The target is the DUF757-domain-containing protein from Wallemia mellicola.

Target sequence: MSVSAPAPKSFKAETAENLDDIEKQFAVKAVEQSDVYWNIITKIKPSLLKLTPIDDEIVESFKETFPELQGDNIIKLNEDDMKSPKGKEKWRNWIMKFEKKVEFYNFGTLLRTDATGEYDQFNTMFVTRMHFYAVEITRNRLGINDKIWEKAQASK

Starting binder sequence: EDEAGLYFDELFNRQIRSSDNEELFEELAERFPPEHGDFPEERFRRRVRRLFRSRGSRFFRRRRRRR

Computed backbone of the complex, before any changes:
């Protein structure tokens, strides 16, 4: 963008307090998104749930690039590994494959670190939407999240 | 998709598009994507934890607005 106008500059030239407020709103939006997802997986059997029009492509590509995360290894993630410099680089390279296929592919959202727990202050990671799809589609297809749905149905 | 013919990703997308801050969120995602090494992990962890604490207890919910 050859900026002939001050608009992008004025947008970034606002105070650091404005950026801080926007980061706070970003976190609020991520928490809200986790509420929406949680509500859905308590009402619809997760193993039958489709998250994107290209779930098959996402899962096959994820399985190919991250064989170490398949099967039971998807239940509890190792945050230190994923957030390490090497982990972030590997995830970034994989995520970029979907830049033109998934709208808002790299926006932040919340992922439960341990699939056996709920979203809470300790069982969350701030990740991209592609992390979320890779992990949650895999968890759903393996039936791992169905326990959440079963518990919610039993409480009724 | 499951109940209204919509995939779950469209619910996320609609939430972003309906935000008054979509342009700012796009810029933030470009500057500080969570997969980049300079993402402020500890700052966001604290923000998220605070939000969950306020949800889990009414004693913590919106107490700051009374001060």
């Amino acid at each position: 963008m050859s900026v002939s106008a001050p608009a992008p500059k004025s947008f970034k030239a606002e105070t650091a307090e404005n950026l801080d407020d926007i980061e706070k709103q970003f976190a609020v939006k991520a928490v809200e998104q986790s509420d929406v997802y949680w509500n859905i997986i308590t009402k619809i059997k997760p193993s039958l749930l489709k998250l994107t029009p290209i779930d098959d492509e996402i899962v096959e590509s994820f399985k190919e690039t991250f064989p170490e995360l398949q099967g039971d290894n998807i239940i509890k993630l190792n945050e230190d590994d994923m957030k390490s410099p090497k982990g972030k680089e590997k995830w970034r390279n994989w995520i970029m494959k979907f830049e033109k296929k998934v709208e808002f592919y790299n926006f932040g959202t919340l992922l439960r670190t341990d699939a056996t727990g709920e979203y809470d202050q300790f069982n969350t990671m701030f990740v991209t939407r592609m992390h979320f799809y890779a992990v949650e589609i895999t968890r759903n297809r393996l039936g791992i999240n169905d326990k959440i749905w079963e518990k919610a149905q039993a409480s009724k | 998709e499951d109940e209204a013919g919509l995939y779950f990703d469209e619910l996320f997308n609609r939430q972003i598009r309906s935000s008054d801050n979509e342009e700012l969120f796009e810029e933030l995602a470009e500057r500080f994507p969570p997969e980049h090494g300079d993402f402020p992990e500890e700052r966001f962890r604290r923000r998220v934890r605070r939000l969950f604490r306020s949800r889990g207890s009414r004693f913590f919910r919106r107490r700051r607005r009374r001060r």

Every structure and binding outcome here is a computed prediction, with no experimental measurement behind it.

How would the binder changes D9I+F12D affect the interaction with the target?

Result: They are predicted to weaken it. In the starting design's first helix, D9 makes backbone hydrogen bonds to target L51 and R129, while F12 lies against target Q33, R129 and F132. The mutant has no reliable modelled placement. Replacing a large aromatic ring with a small charged group plausibly costs packing, but either change could be responsible.

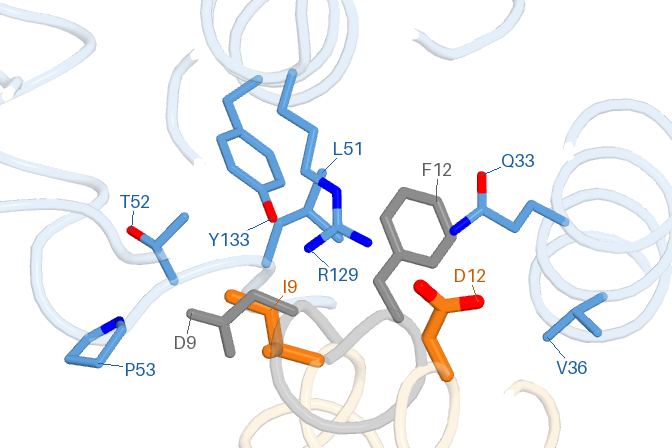
D9I+F12D near target Q33, L51, T52, R129 and Y133, with old side chains gray, new ones orange and target residues blue. Dashes in these pictures mark polar contacts in a single prediction; the text goes by what most predictions agree on, which may be fewer bonds.

Should E23L+R55E be avoided?

Result: Yes, predicted binding drops. Binder E23, in the second helix, has no lasting target contact. R55, in the third, touches target V31 and forms a salt bridge with D35. The mutant cannot be placed with confidence. Charge reversal is the likelier culprit, since glutamate would repel target D35.

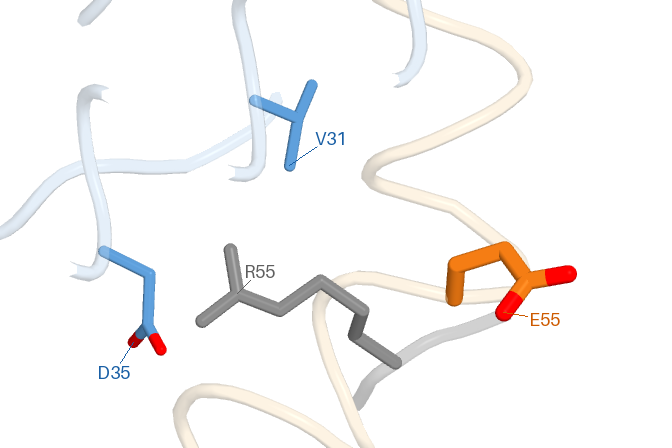
R55E beside target V31 and D35.

Is F8L+Q15V an upgrade over the starting design?

Result: Yes, it is a predicted upgrade, and this mutant becomes the best design so far. Both changes lie in the first helix. L8 keeps the contacts F8 had with target Y37, L51 and F132, including the backbone bond to L51, but gives up V36 and I40. Where Q15 only grazed target K29 and Q33, V15 rests against both and bonds to K29 through its backbone. Binder F12 also gains target V36, Y37 and a backbone bond to R129. The smaller side chains may let the helix settle closer, though neither change is tested alone.

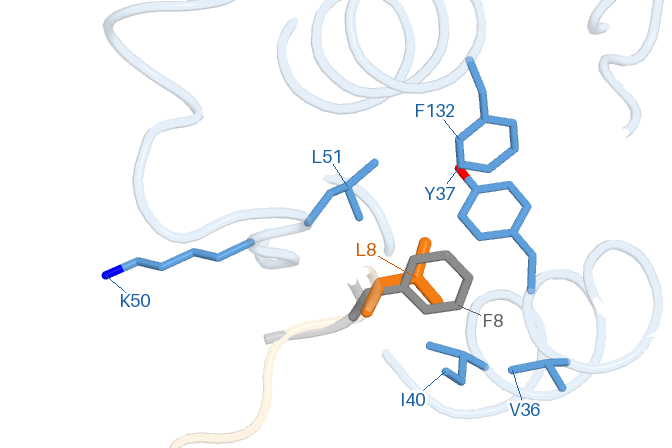
F8L among target V36, Y37, I40, L51 and F132.

How would you rate L28I+F44H for binding?

Result: Harmful, by prediction. Binder L28, in the second helix, touches target E23 and F26, and F44, in the third, covers those plus A27 and F126. The mutant adopts a different pose, with I28 at target V36 and H44 just brushing D35. Smaller, more polar histidine may be unable to hold the largely hydrophobic patch that phenylalanine fills.

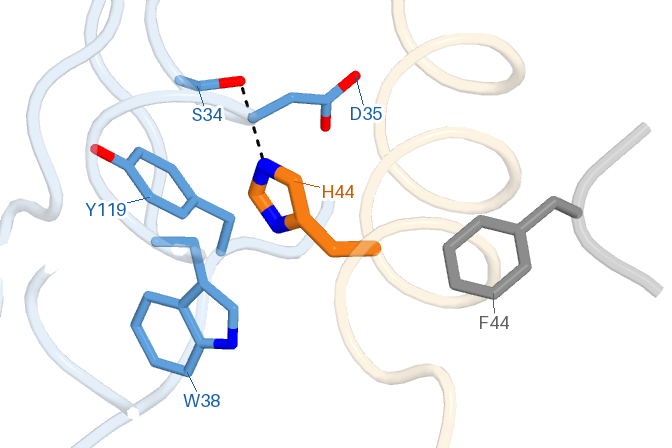
F44H near target S34, D35, W38 and Y119, with the old binder overlaid on the new pose.

How would F12M+E26N change the interaction with the target?

Result: They are expected to weaken it. Binder F12 nestles among target Q33, V36, Y37, R129 and F132, whereas M12 only skims Q33 and R129. In the second helix, E26 leans on target F104 and F107, but N26 finds no stable partner. The pose shifts, and binder V15 loses target K29. Flexible methionine seems a poor substitute for the broad ring, although E26N may share the blame.

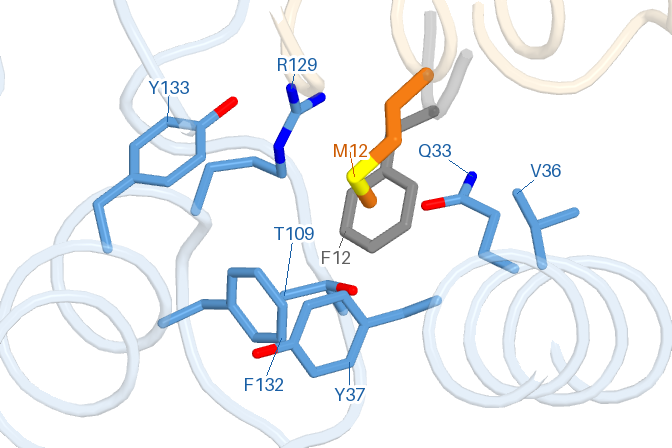
F12M amid target Q33, V36, Y37, R129 and F132.

Should L11A+E41D be avoided?

Result: Yes, predicted binding falls sharply. Binder L11, in the first helix, touches target V36, and E41, in the third, forms salt bridges with target K83 and K88. No dependable pose emerges for the mutant. Both side chains get shorter, so alanine may miss the valine, and aspartate, despite keeping the charge, may fall short of the lysines.

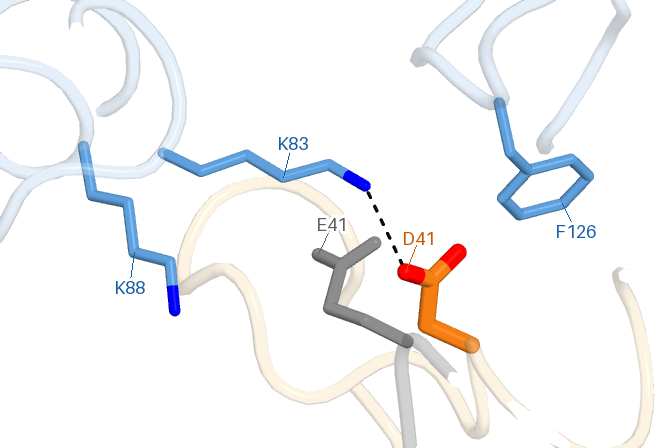
E41D near target K83, K88 and F126.

Is L8I+N13I an upgrade over the best design so far?

Result: No, it is a large predicted downgrade. Binder L8 sits against target Y37, L51 and F132, while N13, further along the first helix, hydrogen-bonds to target E103 and R129. The mutant's position is uncertain. Isoleucine cannot make asparagine's side-chain hydrogen bonds, and its branch near the backbone may fit poorly at position 8.

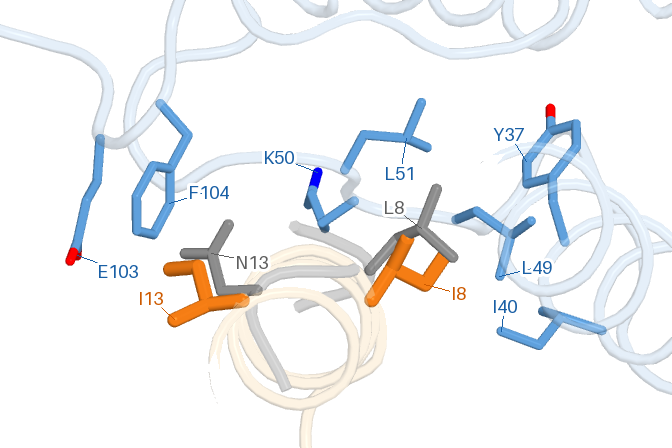
L8I+N13I near target Y37, I40, L51, E103 and F104.

How would you rate L8K+E35K for binding?

Result: Very harmful, according to the prediction. Binder L8 occupies a hydrophobic site, and E35, in the loop after the second helix, touches target R92 and T128. The mutant finds no convincing pose. One lysine would bring charge among target Y37, L51 and F132, and the other would face the positive R92, so either could explain the loss.

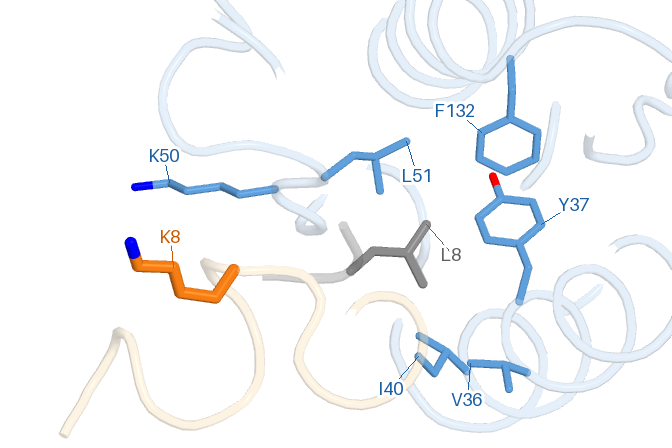
L8K among target V36, Y37, I40, L51 and F132, with the mutant overlaid on the earlier design's pose.

How would R45F+R47H change the interaction with the target?

Result: They are predicted to weaken it. In the binder's third helix, R45 forms a salt bridge with target E79, and R47 does so with D20 and E23. F45 instead lies against target T124, M125 and F126, while H47 keeps only a hydrogen bond to D20 and contact with E23 and K24. The new packing apparently does not repay the lost charge pairing.

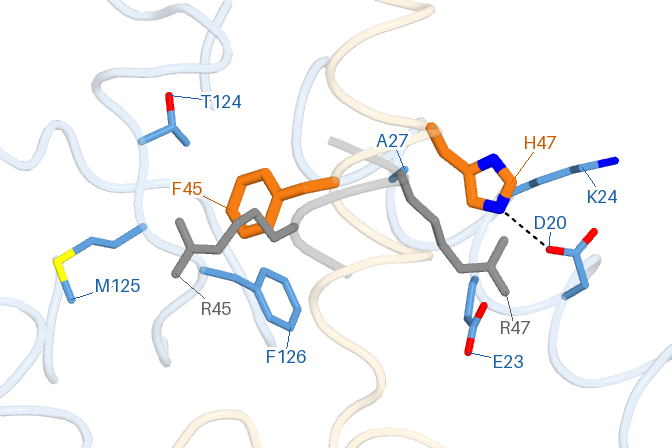
R45F+R47H near target D20, E23, K24, T124, M125 and F126.

Should D9H+L28N be avoided?

Result: Not necessarily; predicted binding is about the same, and the best design so far stands. Binder H9 keeps the backbone bond to target L51 and the contacts with T52 and Y133, and adds P53. N28 moves from target E23 and F26 to I22, while binder F32 takes over the vacated residues. That substitution may cushion the loss of leucine, and aspartate appears dispensable at position 9.

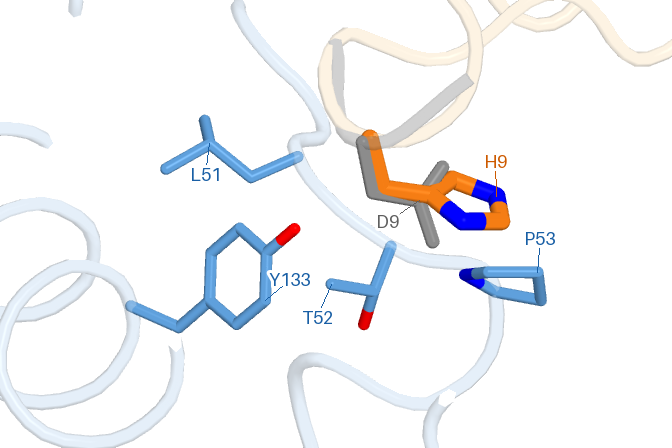
D9H beside target L51, T52, P53 and Y133.

Is L28Y+R67Q an upgrade over the best design so far?

Result: Yes, it is a predicted upgrade, and both changes are carried forward. Binder Y28 retains leucine's contacts with target E23 and F26, extends to L19 and I22, and hydrogen-bonds to E23. Position 67, at the binder's tail, makes no steady contact before or after. Tyrosine is therefore the likelier source of the gain, offering a ring for this helix's hydrophobic face and a hydroxyl suited to its glutamate.

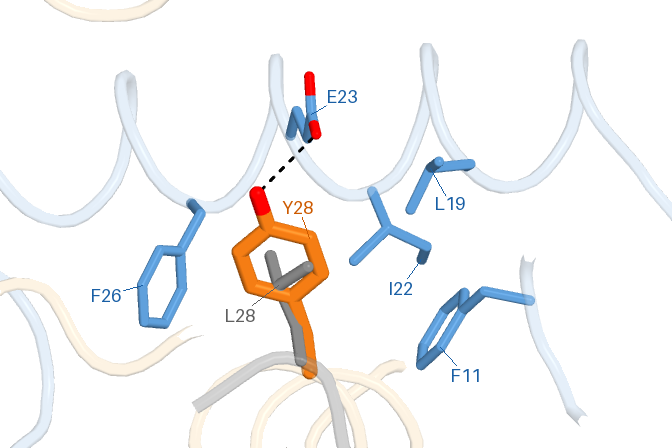
L28Y against target L19, I22, E23 and F26.

How would you rate V48I+R53L for binding?

Result: Most likely neutral, by prediction, so neither change is kept. In the third helix, binder V48 touches target L110, and the larger I48 also reaches A27 and F126. Meanwhile, R53 hydrogen-bonds to target Q121, which L53 scarcely meets. Added packing and a lost hydrogen bond may cancel out.

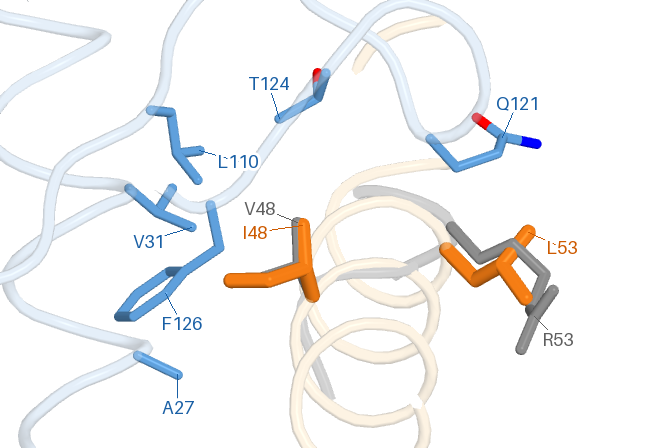
V48I+R53L near target A27, L110, Q121 and F126.

How would R17W+R43F change the interaction with the target?

Result: They are expected to weaken it greatly. Binder R17, in the first helix, pairs with target E103 and rests on F104. R43, in the third, pairs with target E23. The mutant has no trustworthy placement. Neither aromatic ring can replace a salt bridge, suggesting that at least one of these acidic sites needs a positive partner.

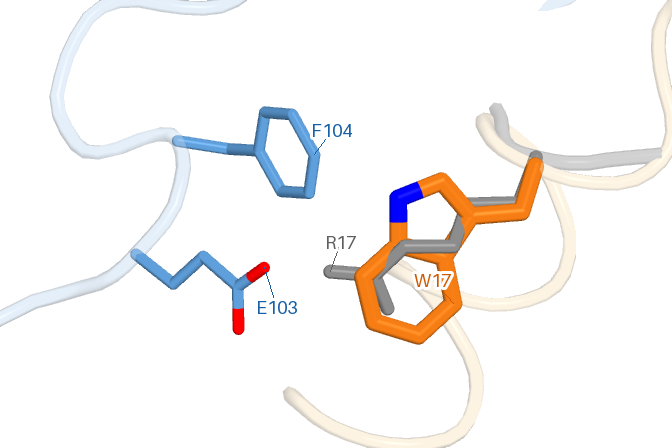
R17W beside target E103 and F104.

Should P34N+R58I be avoided?

Result: Yes, predicted binding drops steeply. In the binder's loop, P34 lies against target F126 and T128, but N34 only grazes K88 and R92. Its neighbours suffer too: E35 loses target R92 and T128, and H36 loses its backbone bond to K88. Position 58, in the third helix, has no regular contact either way. Proline's rigidity probably holds the loop in a shape that fits the target.

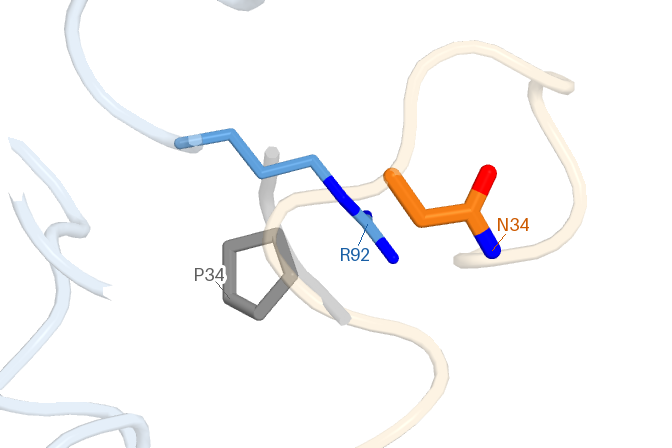
P34N near target R92, with the old binder overlaid on the new pose.

Is E1Q+Y7T an upgrade over the best design so far?

Result: Yes, it is a predicted upgrade, and this mutant takes over as the best design so far. Both changes lie in the binder's opening loop. Position 1 has no lasting contact with either side chain. T7 keeps tyrosine's contacts with target K50, L51 and T52 but loses P53. The contacts do not explain the gain.

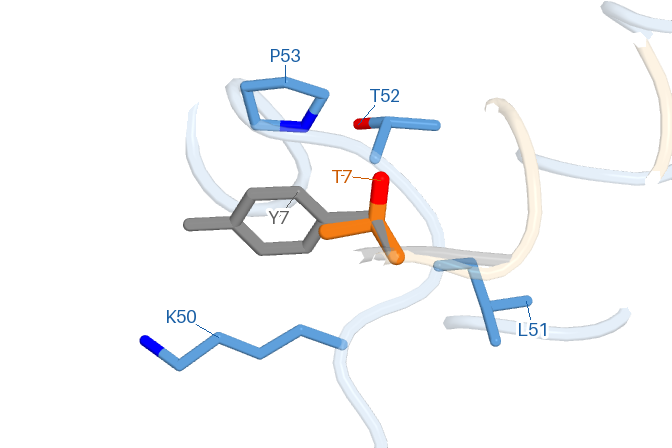
Y7T alongside target K50, L51, T52 and P53.

How would you rate N13K+R45Y for binding?

Result: Strongly harmful, as modelled. Binder N13 hydrogen-bonds to both target E103 and R129, and R45 pairs with target E79. The mutant cannot be positioned reliably. Lysine could suit E103 but would repel R129, and tyrosine forfeits the salt bridge. Earlier mutants altering either position also fared worse, though always with a second change.

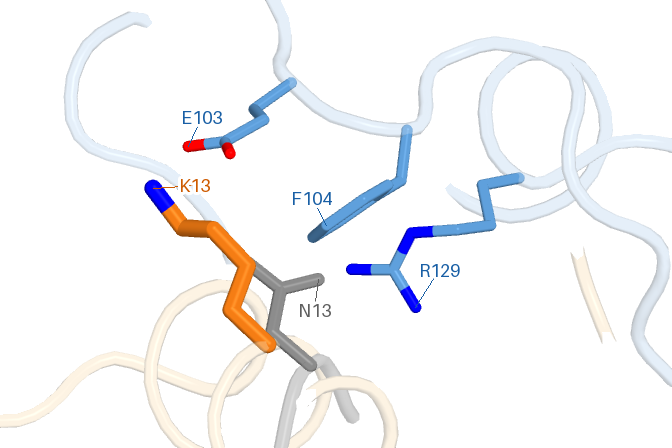
N13K near target E103, F104 and R129.

The best design overall carries E1Q+Y7T+F8L+Q15V+L28Y+R67Q. It has a confidently modelled interface and is predicted to bind far better than the starting design.

Final binder sequence: QDEAGLTLDELFNRVIRSSDNEELFEEYAERFPPEHGDFPEERFRRRVRRLFRSRGSRFFRRRRRRQ

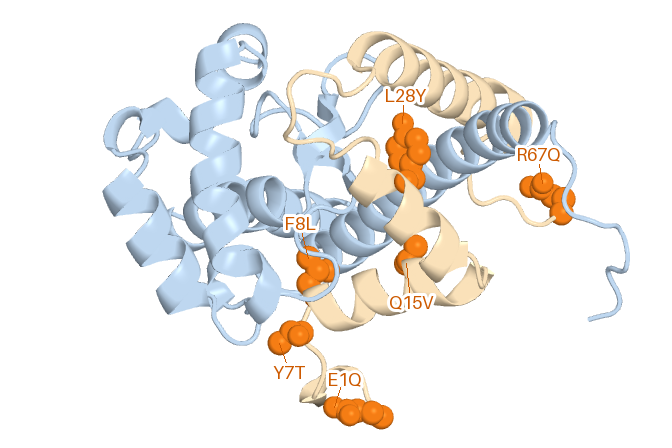
The whole final complex, with the target pale blue, the binder pale orange and side chains that differ from the start as orange spheres.

For this target, the predictions favor hydrophobic anchors supported by well-matched polar partners, though paired changes leave each position's share uncertain. In the binder's first helix, they favor leucine at 8 and 11 and phenylalanine at 12 for the surface around target V36, Y37, L51 and F132, with valine at 15 against K29 and Q33. Asparagine at 13 links target E103 and R129. Further along, tyrosine at 28 and phenylalanine at 44 cover the area around target F26, and proline at 34 appears to shape the loop.

The favored charges complement the target: binder R17 meets E103, R43 and R47 meet the acidic D20 and E23 patch, R45 meets E79, R55 meets D35, and E41 meets K83 and K88. There seems to be more freedom at binder positions 7, 9, 48 and 53. The predictions argue against putting charge into hydrophobic sites, replacing the rings at 12 and 44, trading salt-bridging arginines for aromatics, shortening or reversing paired charges, and removing the loop's proline.